Student: What surface does this minibinder cover? Its target is a bacterial protein of the phage gp6-like head-tail connector family.

Target: MTLEQLKLHMHVTHSMEDPLIEMYMRWAESEIKDSVYPDDDTRNEEFFKDNSIFERGVFLLTSHYFQNRYAYSDIDYHDVPDGVLGAIQKLRGAYPYES

Starting binder: SLLAMKYKKKIRLYRLIEERAKMVLAEVRQPGADKKKIKTKIQILIEAVASSPEEKKEYEKLLKEEKFEEVLKLIEKKAKDEAQKNLEMYEKLQ

The two are predicted to dock like this:
């Protein structure tokens, strides 16, 4: 997912917060991937490429971070949107453990 | 003003970087910390905080050497300093 695609979905029309949004997007990508399969040098990165379920999960989690950017509480299980948890579960089920 | 808003947005960015550096530092200190996950998070912070390619290379060298606490403390200090600098610039426009 590109920064521009993410901004379109979030209805952000200016560039003043691009560094902040990009930091959130990269953070969300890392968290979702690690929840599907830990990064141990064998993770199939092609699985996430052009994956609409992964992209939706990243969008939802990034939007969540952006809306709640002052929350000190861990954005762990009780604060994560159900759509993100659902995306992770679907990705885990589809992940090609023997690619 | 547009310039004042730019300073405000930078203050917010650097305060977030400082907060996230503290979170990762706490993770580093936990038993059984996941080195790969920590390296990924530190790289994200380096790219957000570094002001020049030379500074980025300095942080990345420490990360490659797995000096996690050292690089996180430098990131935190840099973020604090940049947030304060932008706050001072913002206050001059008032």
């Amino acid at each position: 997912m590109t920064l521009e695609q993410l901004k379109l979905h979030m209805h952000v029309t200016h560039s003043m917060e691009d560094p902040l949004i990009e930091m959130y997007m990269r953070w969300a990508e890392s968290e979702i991937k690690d929840s599907v399969y830990p990064d141990d040098d064998t993770r199939n990165e092609e699985f996430f490429k052009d994956n609409s379920i992964f992209e939706r999960g990243v969008f939802l989690l990034t939007s969540h971070y952006f809306q709640n950017r002052y929350a000190y509480s861990d954005i762990d299980y009780h604060d994560v949107p159900d759509g993100v948890l659902g995306a992770i579960q679907k990705l885990r089920g589809a992940y090609p453990y023997e690619s | 003003s547009l310039l004042a808003m730019k300073y405000k947005k930078k203050i917010r960015l650097y305060r977030l970087i400082e907060e996230r550096a503290k979170m990762v530092l706490a993770e580093v200190r936990q038993p059984g910390a996941d080195k790969k996950k920590i390296k990924t998070k530190i790289q994200i912070l380096i790219e957000a905080v570094a002001s020049s390619p030379e500074e980025k290379k300095e942080y990345e060298k420490l990360l490659k050497e797995e000096k996690f606490e050292e690089v996180l403390k430098l990131i935190e200090k840099k973020a604090k300093d940049e947030a304060q600098k932008n706050l001072e610039m913002y206050e001059k426009l008032q």

Tutor: A mostly helical one, with the target's hydrophobic L20, M23 and W27, its basic R26, and acids including E17, E31, D34 and the loop from D39 to D41. The binder meets it with helices 1 and 2. Every structure and outcome here is computed, not measured.

Student: How does R12S, in the binder's helix 1, fare?

Tutor: It comes out about level with the parent, meaning the best design so far, and is not kept. Arginine forms a salt bridge with target E17 and a hydrogen bond to Y70, but lies near the positive R69. Serine rests against Y70, and binder M23 gains contact with target Y77. Losses and gains may cancel.

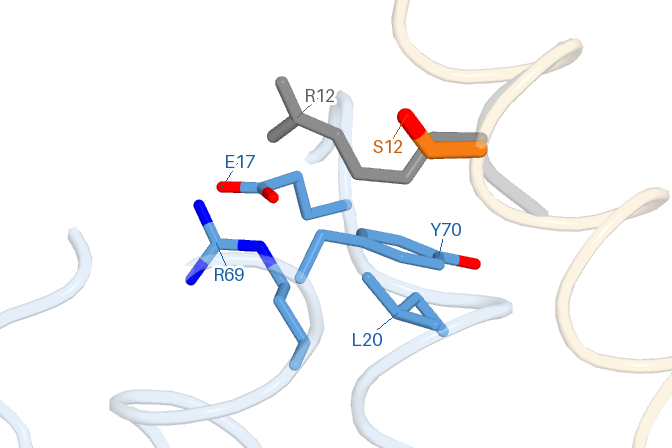
R12S is shown with the old side chain in gray, the new in orange, and target E17, L20, R69 and Y70 in blue. These views use one predicted model apiece and draw its polar contacts as dashes; only those that persist from model to model count as bonds in the text.

Student: And E19R, further along that helix?

Tutor: The calculation disfavors it. The glutamate only grazes target Y72, and the mutant has no reliable pose, so the contacts don't explain why.

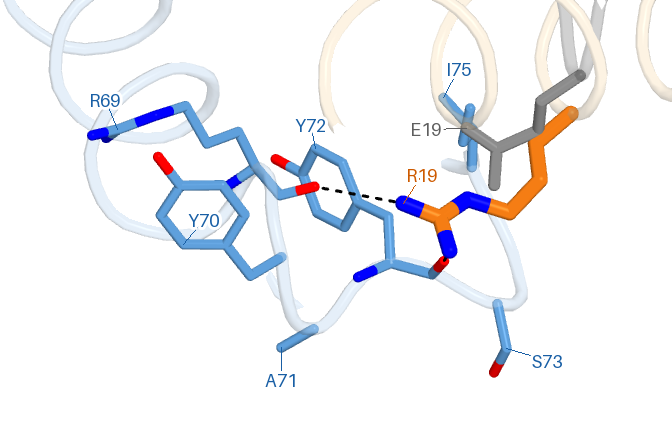
E19R is shown near target R69, Y70 and Y72.

Student: What about R12M together with E47Q, in helix 2?

Tutor: The pair comes out behind in the prediction, with no trustworthy structure. Neutral side chains cannot keep the parent's salt bridges to target E17 and R26, which may matter, but neither edit can be blamed alone.

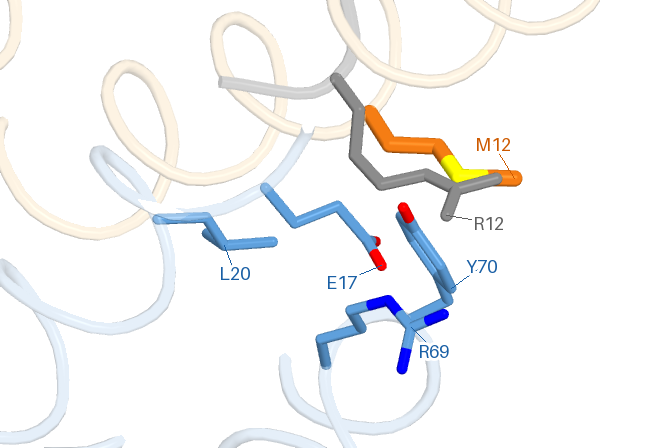
R12M is shown beside target E17, L20, R69 and Y70.

Student: What does I44W do in helix 2?

Tutor: It is disfavored. Isoleucine sits against target R26 and W27. The mutant's placement is uncertain, but tryptophan may be too bulky for that space.

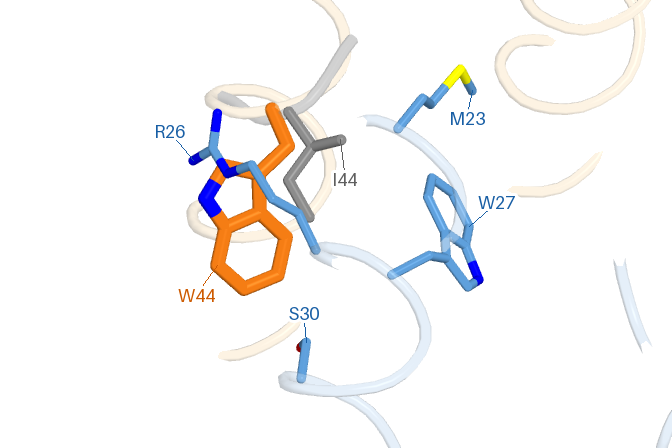
I44W is laid onto the parent's pose near target M23, R26, W27 and S30.

Student: And K36H, near the start of that helix?

Tutor: This mutant falls behind in the prediction. Lysine lies along target D39 and pairs with D41. No dependable pose emerges, though the shorter, mostly neutral histidine probably suits this acidic loop less well.

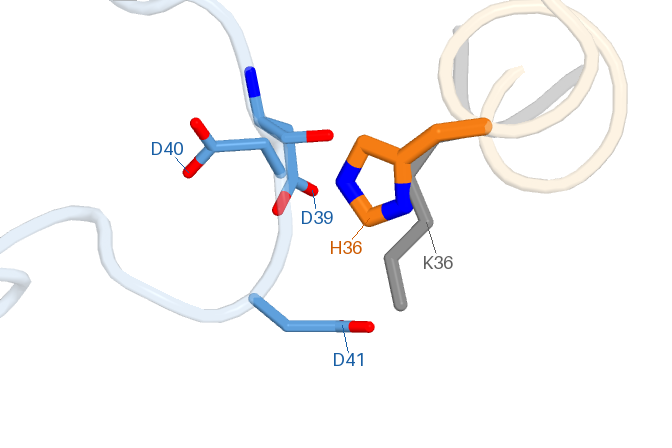
K36H is overlaid on the parent's pose beside target D39, D40 and D41.

Student: Back in helix 1, how does L13G do?

Tutor: It is disfavored by the calculation, which cannot place it confidently. Leucine covers target P19 and L20. Glycine has no side chain to bury there and may also loosen the helix.

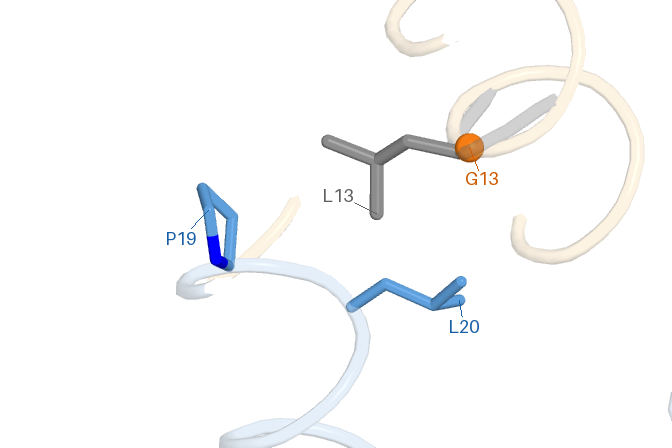
L13G is laid onto the parent's pose by target P19 and L20.

Student: And A48G, in helix 2?

Tutor: It comes out behind, its pose unresolved. Alanine only brushes target M23, so the cost may lie in helix stability as much as in contact.

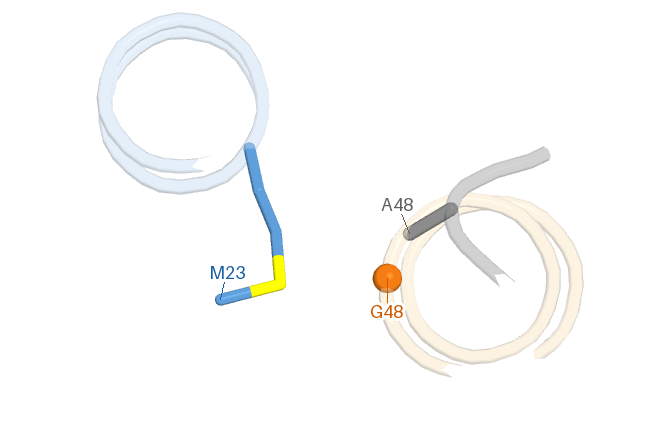
A48G is shown next to target M23.

Student: What happens with K41L, in the same helix?

Tutor: The calculation disfavors this edit. Lysine leans on target W27 and forms a salt bridge with E31. The mutant's geometry is unclear, but leucine could supply only the hydrophobic half of that arrangement.

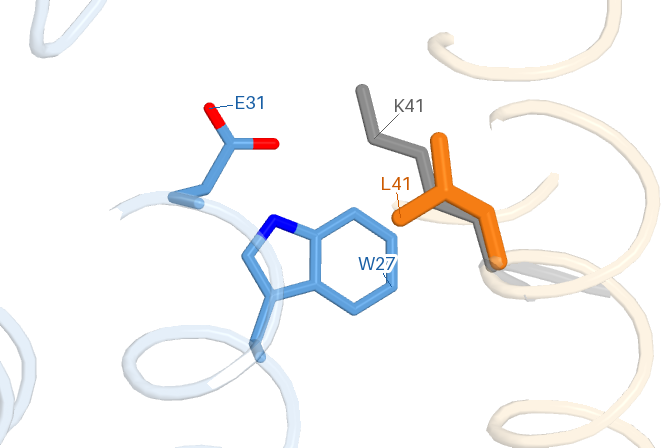
K41L is overlaid on the parent's pose near target W27 and E31.

Student: And K37R, a turn earlier?

Tutor: It comes out ahead in the prediction and becomes the parent. Lysine hardly reaches target E31 and D34, whereas arginine forms salt bridges with both. Its longer reach and broad charged tip probably let it span the two acids.

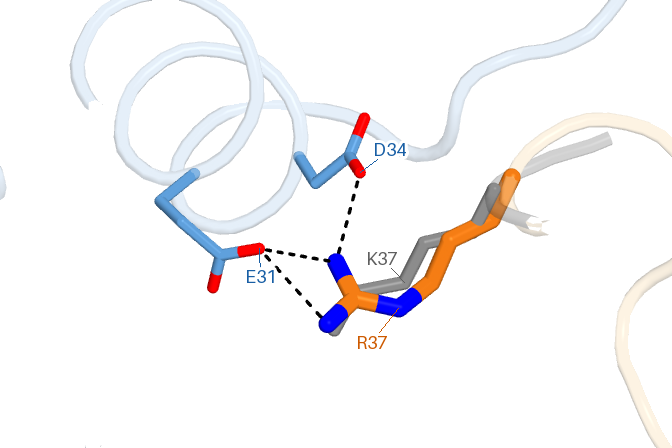
K37R is shown with target E31 and D34.

Student: What about D34N, in the binder's loop before helix 2?

Tutor: The calculation strongly favors it, and it is carried forward. The aspartate has no lasting target contact, while asparagine hydrogen-bonds to the backbone of target D39. Binder K36 also gains contact with target D40, and binder L2 with target M16. Replacing a negative charge with a hydrogen-bond donor plausibly eases the approach to the acidic loop.

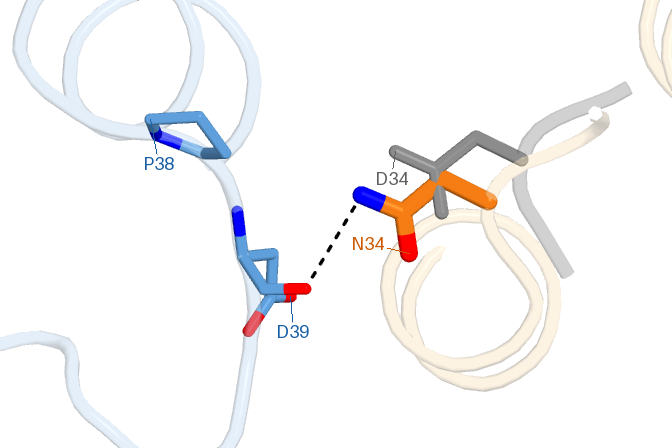
The binder's D34N is shown by target P38 and D39.

Student: How does R37N compare with that parent?

Tutor: It comes out far behind. Asparagine hydrogen-bonds to target S30 and D34, but the salt bridges to E31 and D34 vanish. Binder K36 also loses contact with target D40, and binder T40 and K41 lose hydrogen bonds to target D39 and S30. Arginine seems to steady this whole stretch.

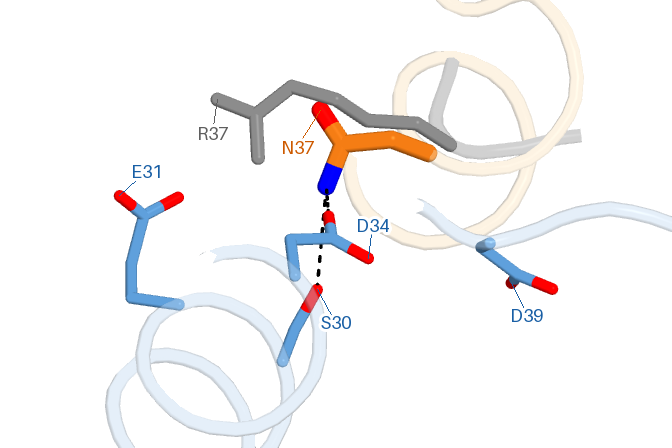
R37N is shown among target S30, E31, D34 and D39.

Student: And K9R in helix 1, combined with I44Y?

Tutor: That mutant is strongly disfavored and has no reliable pose. In the parent, K9 pairs with target E17 and hydrogen-bonds to Y70, close to R69, while binder I44 contacts target R26 and W27. Crowding by tyrosine would fit the I44W result, but K9R could contribute too.

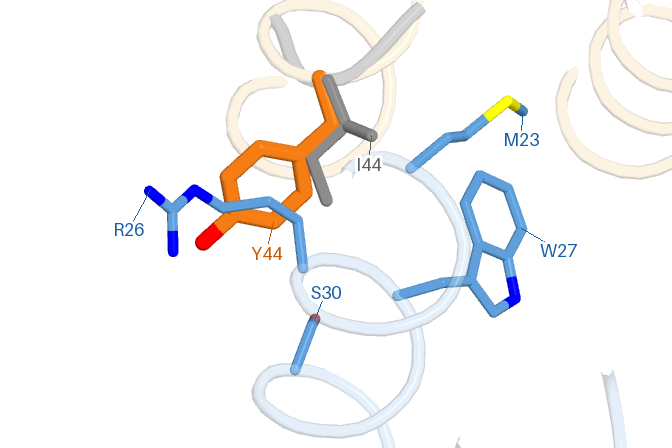
I44Y is laid onto the parent's pose near target M23, R26, W27 and S30.

Student: What does K41R do?

Tutor: It lands behind the parent in the prediction. Arginine keeps the contact with target W27 and the salt bridge to E31, but loses lysine's hydrogen bond to S30 and its close fit against E31. Charge alone is apparently not enough.

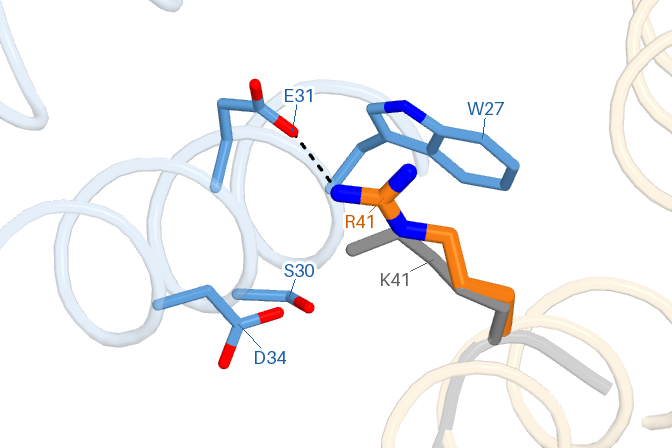
K41R is shown with target W27, S30, E31 and D34.

Student: And K41I?

Tutor: It is heavily disfavored, and its placement is uncertain. Short, branched and nonpolar, isoleucine cannot reproduce lysine's polar links to target S30 and E31, a likely reason for the drop.

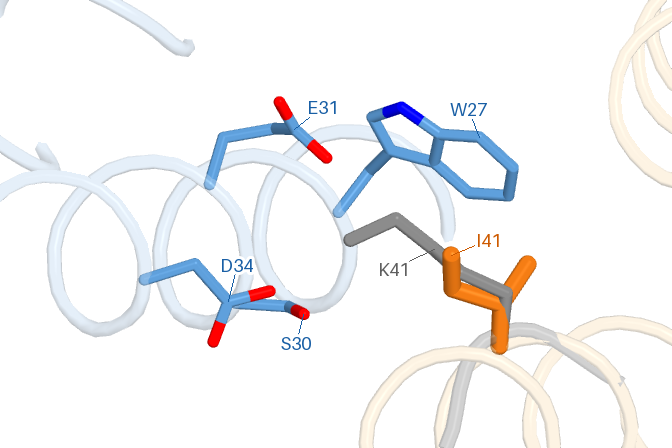
K41I is overlaid on the parent's pose by target W27, S30, E31 and D34.

Student: What about L16V in helix 1, together with E47D?

Tutor: The pair is favored by the calculation and gives the new parent. Valine touches target L20, M23 and Y24, just as leucine does. Binder E47 has no steady contact in the outgoing parent, whereas aspartate forms a salt bridge with target R26. Binder R12 also trades contact with target Y70 for a salt bridge to E17 and contact with F66, including a backbone hydrogen bond. Shorter side chains may let the helices settle better, but the credit cannot be divided.

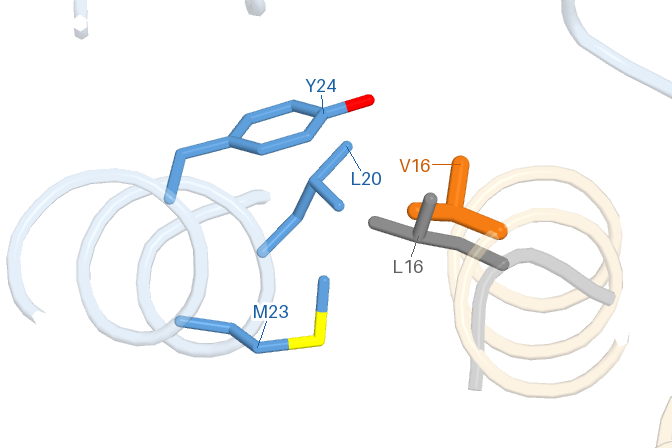
L16V is shown against target L20, M23 and Y24.

Student: And L3E in helix 1, with K41Q?

Tutor: This mutant comes out behind. Position 3 makes no steady target contact either way. Glutamine hydrogen-bonds to target S30 but gives up W27 and the E31 salt bridge. Elsewhere, binder V16 and I17 gain contacts, while R12, V24 and R37 lose some. Losing lysine is a plausible cause, given the other mutants at 41, though L3E is never tested alone.

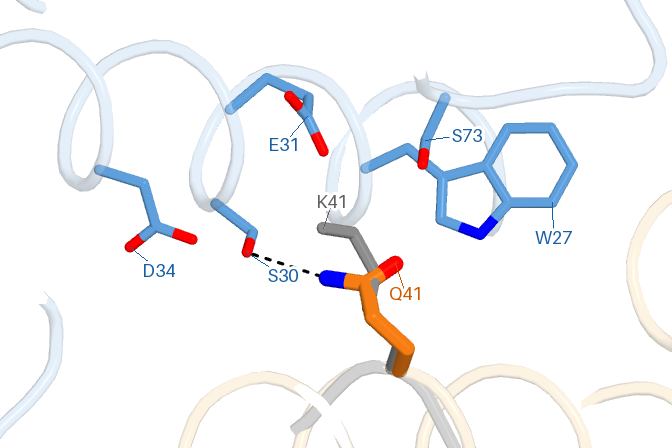
K41Q is shown near target W27, S30, E31 and D34.

Student: Which design is best overall?

Tutor: The one carrying L16V, D34N, K37R and E47D. It comes out far ahead of the start, with a confidently predicted interface.

Its sequence: SLLAMKYKKKIRLYRVIEERAKMVLAEVRQPGANKKRIKTKIQILIDAVASSPEEKKEYEKLLKEEKFEEVLKLIEKKAKDEAQKNLEMYEKLQ

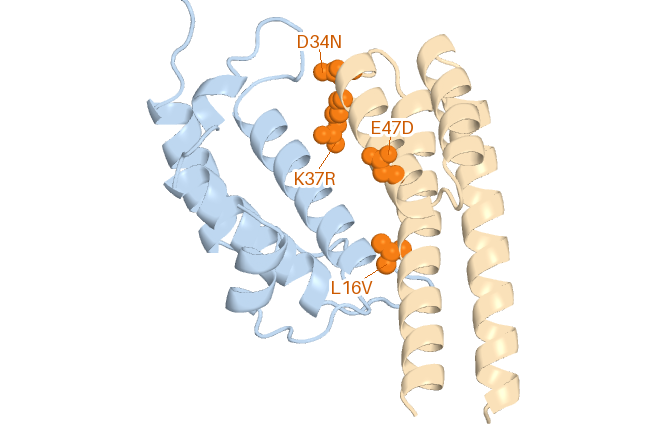
The final complex is shown with the target in pale blue, the binder in pale orange, and side chains that differ from the start as orange spheres.

Student: So what does this target want from a binder?

Tutor: The predictions favor a hydrophobic center flanked by matched charges. Binder L13 and V16 cover the patch around target L20, while binder V24, I44 and L45 gather around target W27. Facing the target's acids, the preferred residues are a neutral asparagine at 34, lysine at 36, arginine at 37 and lysine specifically at 41. Binder K9 and R12 pair with target E17, though serine does about as well at 12, and binder D47, favored together with V16, pairs with target R26. The predictions argue against glycine at 13 or 48, arginine at 19, a bulky aromatic at 44, and giving up the positive charges at 36, 37 and 41.